Engineer: The target is the protein DsrB from Rouxiella badensis, possibly just one domain of it.

Target sequence: MGQIMKVNDLVTVKTDGGVRREGTVLEVETFYEGVMYLVALEDYPAGIWFFNESQSKDGTFVEPRDA

Starting antibody Fv: VH: EVKLVESGPELKKPGETVKISCKASGFTSSVYYMNWVKQAPGKGLKWMGWIFARTLKPTYADDFKGRFAFSLETSASTAYLQINNLKNEDTATYFCARLDPFTTSMDYWGQGTTLTVSS VL: DIVMTQAPATLSVTPGDRVSLSCRASQSIGSELYWYQQKSHESPRLLLKYASTLASGIPSRFSGSGSGSDFTLTINSVEPEDVGMYYCQNLYSGPITFGGGTKLEIK

Co-folded model of the target and the binder:
Amino acid sequence: MGQIMKVNDLVTVKTDGGVRREGTVLEVETFYEGVMYLVALEDYPAGIWFFNESQSKDGTFVEPRDA
Amino acid sequence: EVKLVESGPELKKPGETVKISCKASGFTSSVYYMNWVKQAPGKGLKWMGWIFARTLKPTYADDFKGRFAFSLETSASTAYLQINNLKNEDTATYFCARLDPFTTSMDYWGQGTTLTVSS
Amino acid sequence: DIVMTQAPATLSVTPGDRVSLSCRASQSIGSELYWYQQKSHESPRLLLKYASTLASGIPSRFSGSGSGSDFTLTINSVEPEDVGMYYCQNLYSGPITFGGGTKLEIK
């Protein structure tokens, strides 16, 4: 099962620079092409949108922290 | 009922350290940013930074990098502001304020802690 | 950092007046603007979020408008209890910044 995260889940996100950052899911939007997550970070309470492509090896930006 | 209660007034001398507490009650979520806001006598509001409750990572405004430290004791729902090496210019009222990232607003404020630093 | 500029510094009004307080951002912030009221010897209270949405429990005589870099708080009919300081605040990018405040007082 592709793992779809939920609002309030603690996750990690792939950022430039190679270090994954911790965040909290604020919104989840499901599309044919994949799932978009609005993720709050320690310095971005309004959140940043990340996209996990449904069929991608390199399109998984958001992962569960406790997985 | 969501409520923030800060510790009482402080009278300090230059060079000392103070630790102000902000106890939260009525919160059901660990997803919030506890902000600290300084207001010098007769002056406006100045944002000092926040600590993200879920990761316990602080973010400091540029003017507050150094002598200032934010922490959060999650088991007691209490945020702390520590100011080291106190200076006369630290005389102010310090507010804690919860920012809810789901509404992006500071909807709850503590009553303020008055700090006086004088020789 | 985004600089928030409020005008006027002081408004002296009569109860019942319609008044407008200005807040200008040094760059576009969309609608990521918040208004706070601070009465004497009290903590700030959230009035408006997203430039125009009333916070819970705030009387309908308060309203907000604007987007981009120019924002206005309007009090349709000022009441004596509205005396105090009014601050705008951004949360668009980077650090939170507050405007310098507008003092509302009764003649």
């Amino acid at each position: 099962m592709g793992q779809i995260m939920k609002v309030n889940d603690l996750v990690t996100v792939k950022t430039d620079g190679g270090v994954r950052r911790e965040g909290t899911v604020l919104e989840v939007e499901t599309f044919y092409e994949g799932v978009m997550y609005l993720v709050a970070l320690e310095d971005y309470p309004a959140g940043i949108w990340f996209f996990n492509e449904s069929q991608s090896k390199d399109g998984t930006f958001v992962e569960p922290r406790d997985a | 009922e969501v409520k923030l209660v800060e510790s009482g007034p402080e009278l300090k001398k230059p060079g000392e350290t103070v630790k102000i507490s902000c106890k939260a009650s009525g919160f059901t979520s660990s997803v919030y940013y506890m902000n600290w806001v300084k207001q010098a006598p007769g002056k406006g509001l100045k944002w000092m930074g926040w600590i993200f409750a879920r990761t316990l990572k602080p973010t400091y405004a540029d003017d507050f990098k150094g002598r200032f430290a934010f922490s959060l004791e999650t088991s007691a729902s209490t945020a702390y502001l520590q100011i080291n090496n106190l200076k006369n210019e630290d005389t102010a009222t310090y507010f804690c304020a919860r920012l809810d990232p789901f509404t992006t607003s500071m909807d709850y404020w503590g009553q303020g802690t008055t700090l006086t630093v004088s020789s | 950092d985004i600089v928030m500029t409020q005008a006027p510094a002081t408004l002296s009004v009569t109860p019942g007046d319609r008044v407008s307080l200005s807040c200008r951002a040094s760059q576009s912030i969309g609608s990521e603007l918040y208004w706070y009221q601070q009465k004497s010897h009290e903590s700030p209270r959230l009035l408006l979020k997203y430039a125009s949405t009333l916070a819970s429990g705030i009387p309908s005589r308060f309203s907000g408008s604007g987007s981009g870099s120019d924002f206005t708080l309007t009090i349709n009919s000022v009441e004596p209890e509205d005396v105090g300081m009014y601050y705008c605040q951004n949360l668009y990018s980077g650090p939170i910044t507050f405007g310098g405040g507008t003092k509302l007082e009764i003649k």

I call its chains HC and LC, and numbering runs sequentially along each. Where is the site?

Analyst: It spans target strand residues N8, L10, E22 to L26, A40 and L41, plus loop residues V7, E42 to A46 and R65. All structures and binding outcomes here come from computation, and none is measured.

Engineer: The first round is HC F102M, in CDR-H3. What happens?

Analyst: The starting design has no reliable pose, so F102 has no contacts to assign. The variant is predicted to bind more weakly. It also lacks a dependable placement, leaving the cause unclear.

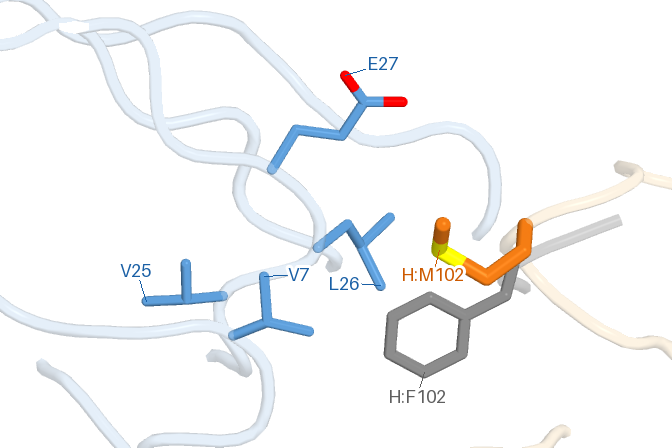
HC F102M near target V7, V25, L26 and E27, with the old side chain gray, the new one orange and target residues blue. Dashes in these pictures mark polar contacts in a single prediction; the text goes by what most predictions agree on, which may be fewer bonds.

Engineer: And HC F102L, a branched side chain in place of that ring?

Analyst: Leucine is computed to be unfavorable. The pose stays uncertain, so no contact explains it, and F102 remains.

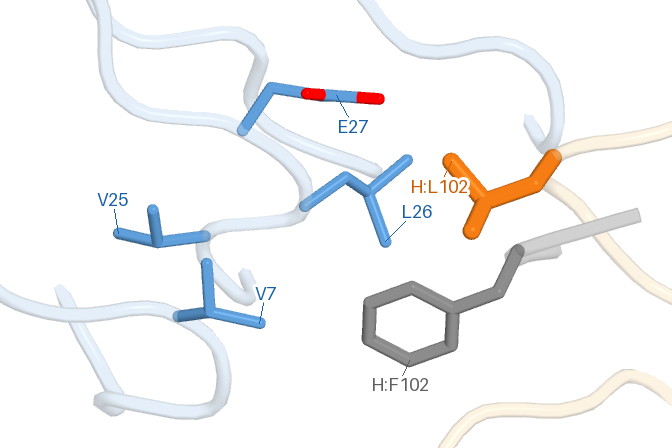
HC F102L near target V7, V25, L26 and E27.

Engineer: What about HC L99A, in the same loop?

Analyst: L99 has no known partners in this unsettled complex. The alanine variant is a poorer predicted binder, still without a trustworthy pose. A smaller side chain might support the loop less well.

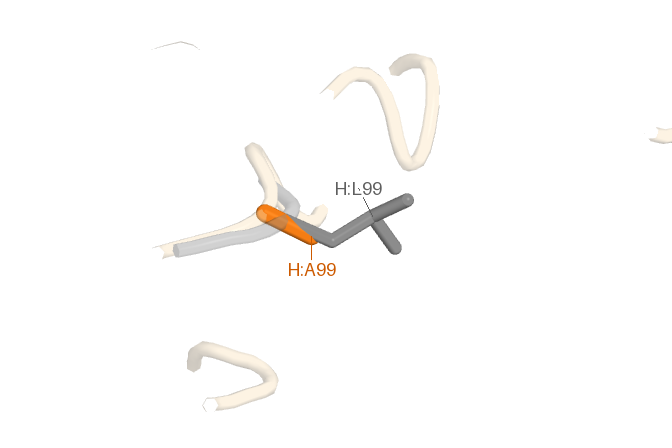
HC L99A, with the old binder laid onto the new pose and no target residue close enough to draw.

Engineer: HC Y33F removes a hydroxyl from CDR-H1. How does it fare?

Analyst: Y33's contacts are likewise undefined, and the substitution is predicted to weaken binding. No clear pose emerges to show why. The starting sequence remains the working design.

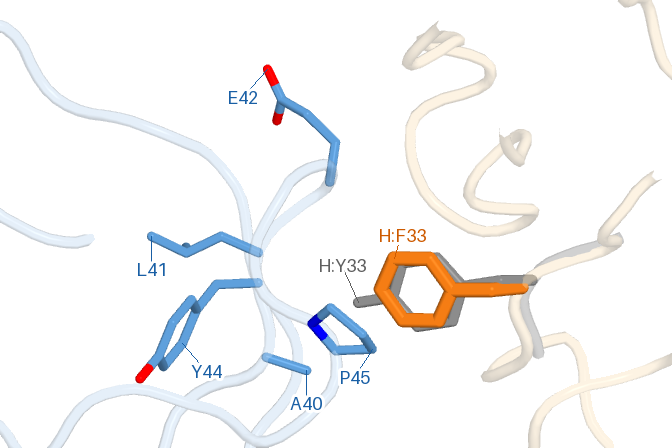
HC Y33F beside target A40, L41, E42, Y44 and P45.

Engineer: What does HC V31T do, also in CDR-H1?

Analyst: V31 cannot be placed against the target with confidence. With threonine, the Fv is predicted to bind more tightly. A credible pose appears, with T31 hydrogen bonding to target N8 and resting against T24. Threonine has roughly valine's shape but carries a hydroxyl, which probably suits these polar neighbors. This becomes the working design.

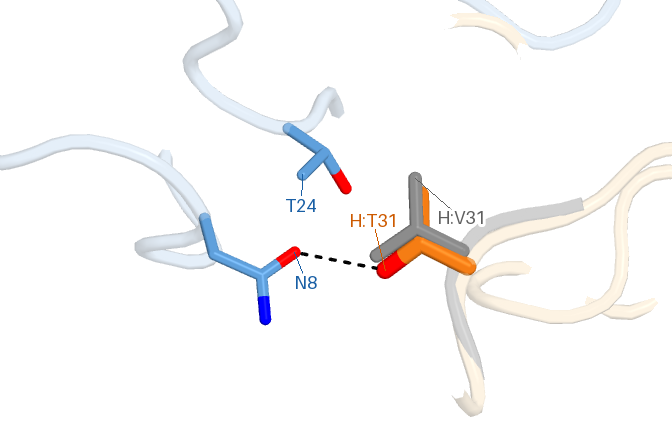
HC V31T beside target N8 and T24.

Engineer: And LC Y92F, in CDR-L3?

Analyst: Y92 makes no consistent contact with the target. The substitution is computed to be favorable and joins the working design. F92 has no consistent contact at this stage either, so the interface offers no direct explanation.

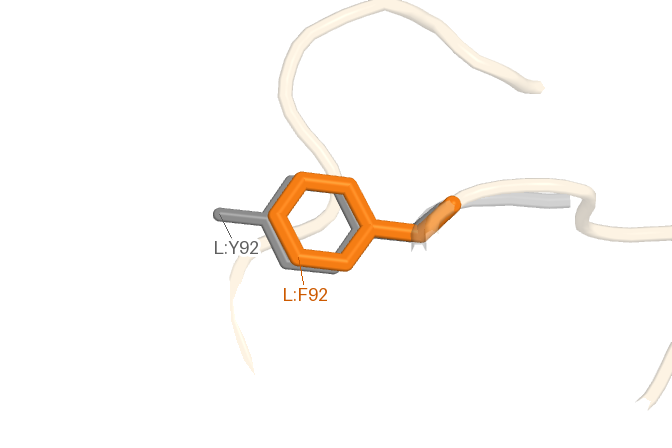
LC Y92F, with no target residue close enough to draw.

Engineer: How does HC P101I compare with that?

Analyst: P101, in CDR-H3, lies against target L26 and P45. Isoleucine is predicted to weaken binding greatly, and the pose becomes unreliable. Proline restricts the backbone, so it may hold the loop in a shape that fits these nonpolar residues.

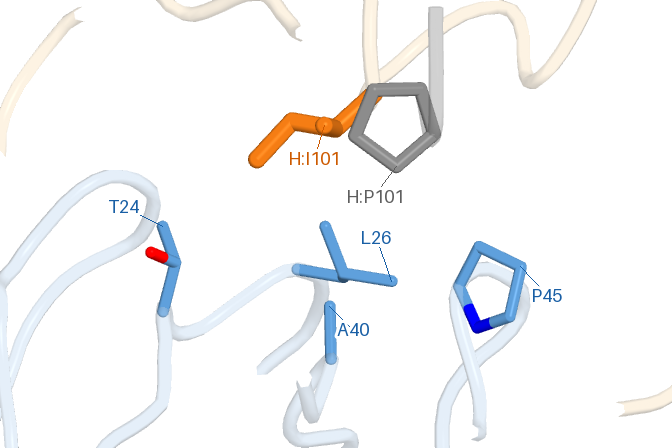
HC P101I among target T24, L26, A40 and P45.

Engineer: What of HC L99V?

Analyst: L99 now touches target P45. The valine variant is a far poorer predicted binder, with no dependable pose. Valine and the earlier alanine are both shorter than leucine, suggesting that reach matters here.

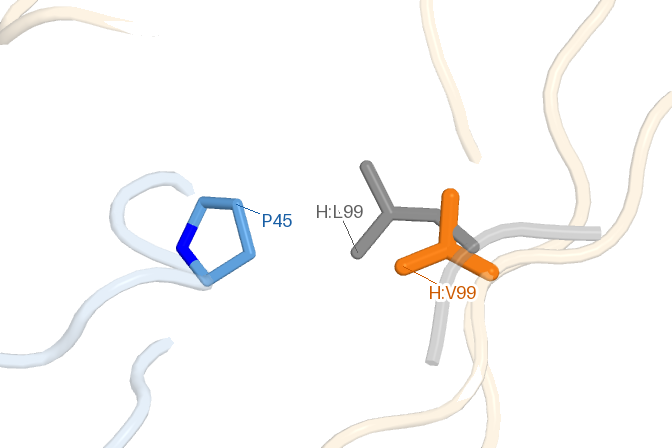
HC L99V near target P45, with the variant laid onto the earlier design's pose.

Engineer: Suppose the working design takes HC T31V.

Analyst: T31 hydrogen bonds to target N8 and contacts T24. Valine is computed to be unfavorable. It keeps the T24 contact but cannot make the hydrogen bond, and HC T59 also loses its bond to the target E42 backbone. The hydroxyl seems useful, so T31 stays.

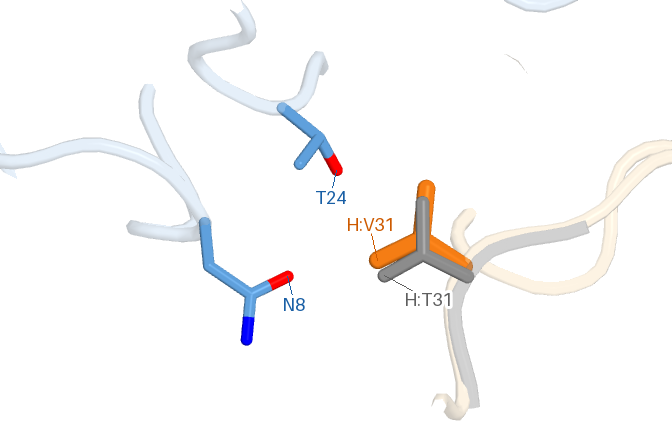
HC T31V beside target N8 and T24.

Engineer: What happens with HC F102I?

Analyst: In the working design, F102 nestles against target V7, N8 and L26. The variant is predicted to bind much more weakly, and its placement turns uncertain. Isoleucine is hydrophobic too, but probably cannot cover this patch as a flat ring does.

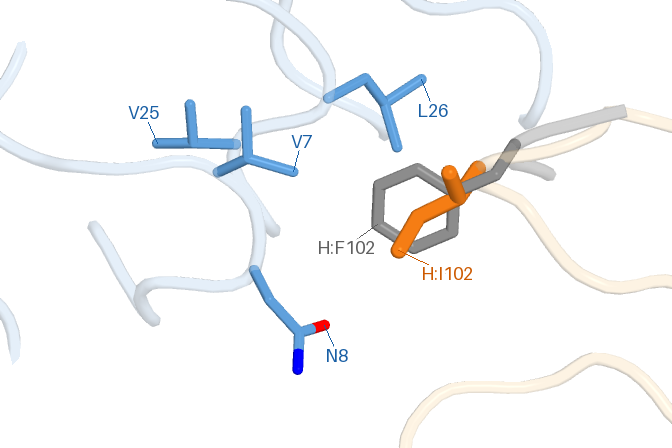
HC F102I near target V7, N8, V25 and L26.

Engineer: And HC T55N, in CDR-H2?

Analyst: T55 sits against target E22. Asparagine is computed to be strongly unfavorable, leaving no convincing pose. Threonine's compact, branched shape may suit this loop, though a single contact hardly explains so large an effect.

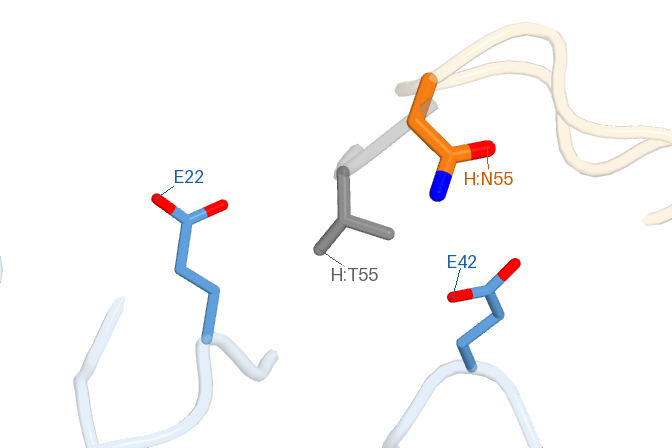
HC T55N near target E22 and E42.

Engineer: How about HC Y33V?

Analyst: Y33 hydrogen bonds to the backbone of target L41 and lies against L41, E42 and P45. Valine makes this a much poorer predicted binder, and the pose is no longer reliable. It lacks both ring and hydroxyl. Since phenylalanine was also unfavorable in the starting design, the ring alone is probably insufficient.

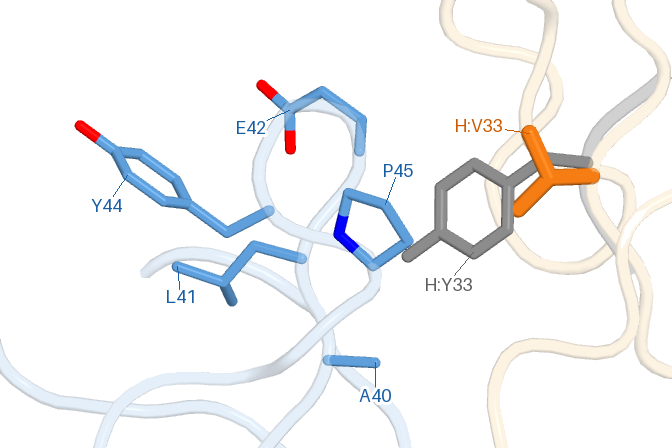
HC Y33V near target A40, L41, E42, Y44 and P45, with the variant laid onto the earlier design's pose.

Engineer: HC R54K exchanges one positive side chain for another in CDR-H2. What follows?

Analyst: R54 hydrogen bonds to the target N8 backbone and leans on L10. Lysine is predicted to weaken binding sharply, with no trustworthy pose remaining. Charge alone seems not to be enough, and lysine may fail to reproduce arginine's hydrogen bond.

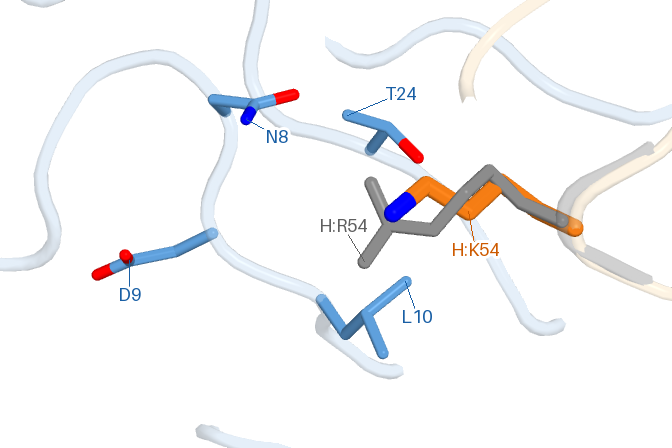
HC R54K near target N8, D9, L10 and T24.

Engineer: And HC R54V, from the same arginine with its N8 and L10 contacts?

Analyst: This variant is predicted to bind much more tightly and becomes the working design. V54 keeps the L10 contact without the N8 bond. HC T31 switches its hydrogen bond from target N8 to T24, while HC T55 loses its packing against E22 and HC T59 its bond to the E42 backbone. A small nonpolar group plausibly suits L10 better than a long charged one, enough to outweigh those losses.

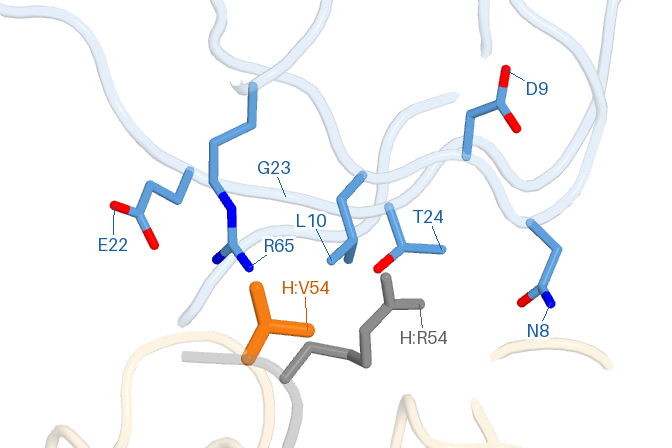
HC R54V among target N8, L10, E22, T24 and R65.

Engineer: What does HC F102M do in this background?

Analyst: F102 still covers target V7, N8 and L26. Methionine is computed to be highly unfavorable. It reaches V7 and L26 but not N8, and a new contact between LC L91 and target P45 does not compensate. With leucine and isoleucine also predicted to be poorer, the likely preference is for a broad aromatic surface.

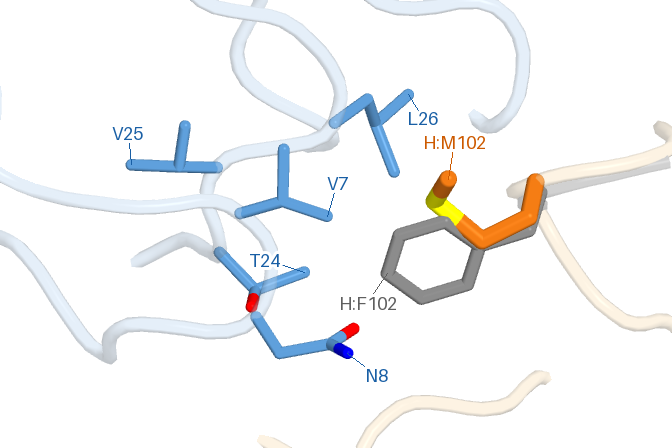
HC F102M near target V7, N8, T24, V25 and L26.

Engineer: What about HC V54T?

Analyst: V54 rests on target L10. With threonine, the Fv is predicted to bind more weakly. T54 leaves L10, touches G23, and hydrogen bonds to T24 and, through its backbone, to R65. HC F52 gains contact with target A40, HC T55 with E22, and HC K57 forms a salt bridge with E42. These additions do not explain the result. Perhaps nonpolar contact with L10 is worth more, since polar groups must shed water to pair up. V54 stays.

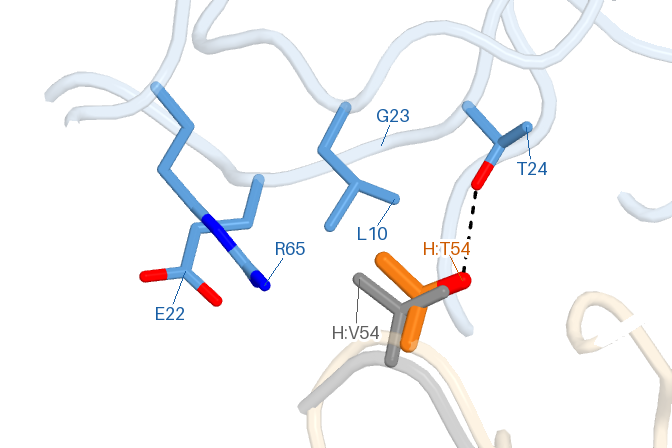
HC V54T among target L10, E22, G23, T24 and R65.

Engineer: How does HC T31V fare with V54 present?

Analyst: Here T31 both touches and hydrogen bonds to target T24. The substitution is predicted to weaken binding. Valine keeps only the packing, although HC F52, V54 and T55 pick up contacts with target A40, G23 and E22, respectively. The hydroxyl appears to help whether its partner is N8 or T24.

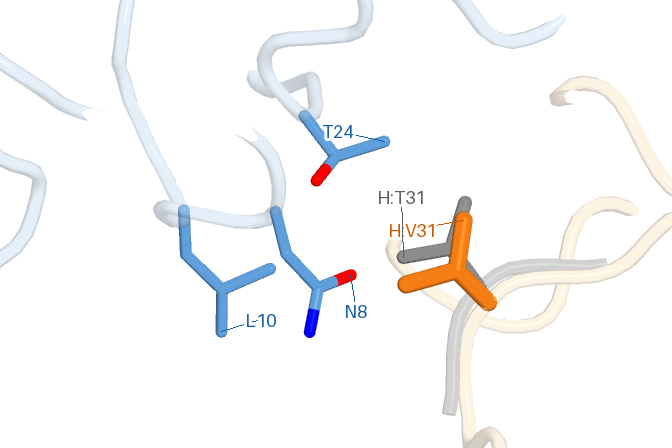
HC T31V near target N8, L10 and T24.

Engineer: And HC T55P?

Analyst: T55 now only grazes target E22 and E42. The proline variant is a far poorer predicted binder and cannot be placed reliably. Such light contacts don't account for that. As with asparagine, the cause may lie in the shape of CDR-H2, which proline could distort.

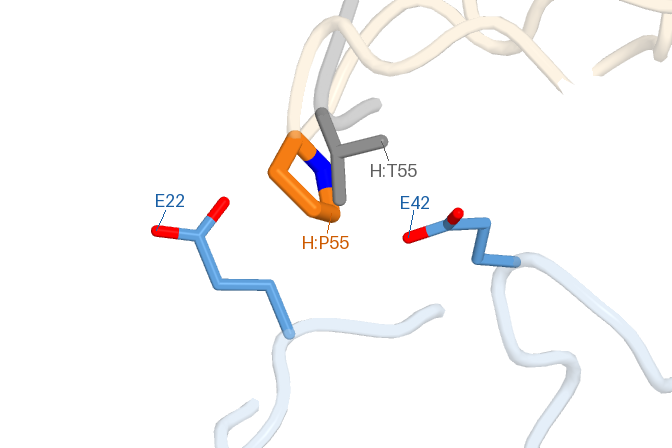
HC T55P near target E22 and E42, with the variant laid onto the earlier design's pose.

Engineer: Which design comes out best overall?

Analyst: The one with HC V31T/R54V and LC Y92F. It is predicted to bind much more tightly than the start, with moderate confidence in its interface.

Its sequence is: VH: EVKLVESGPELKKPGETVKISCKASGFTSSTYYMNWVKQAPGKGLKWMGWIFAVTLKPTYADDFKGRFAFSLETSASTAYLQINNLKNEDTATYFCARLDPFTTSMDYWGQGTTLTVSS VL: DIVMTQAPATLSVTPGDRVSLSCRASQSIGSELYWYQQKSHESPRLLLKYASTLASGIPSRFSGSGSGSDFTLTINSVEPEDVGMYYCQNLFSGPITFGGGTKLEIK

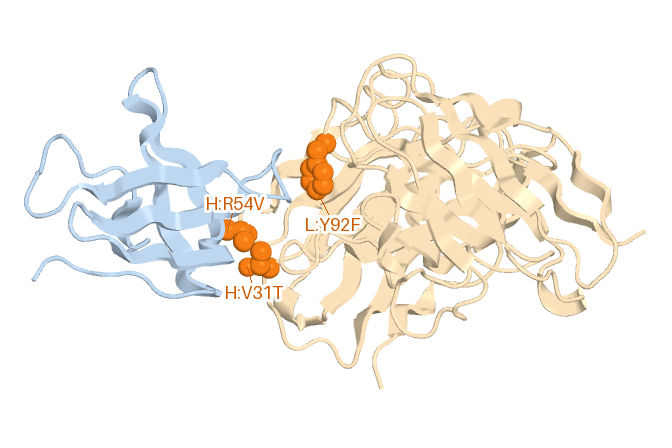
The whole final complex, with the target pale blue, the binder pale orange and side chains that differ from the start as orange spheres.

Engineer: So what does this target want from a binder?

Analyst: The predictions favor nonpolar contact with a few well-placed hydrogen bonds. Along the target's strands, that means a small hydrophobic valine at HC 54 against L10, threonine at HC 31 bonding to T24, proline at HC 101 on L26, and phenylalanine at HC 102 across V7, N8 and L26.

Around target L41 to A46, they favor tyrosine at HC 33, bonded to the L41 backbone, and leucine at HC 99 against P45. Phenylalanine is preferred at LC 92, and in the final model it touches P45 and A46. HC W50 bonds to the E42 backbone, and HC F52, K57 and T104 add contacts, though these four positions are untested.

The predictions argue against charged or polar side chains at HC 54, valine at HC 31, shorter residues at HC 99, and replacing the rings at HC 33, 101 or 102. They also favor keeping HC T55 over asparagine or proline, despite how little it touches.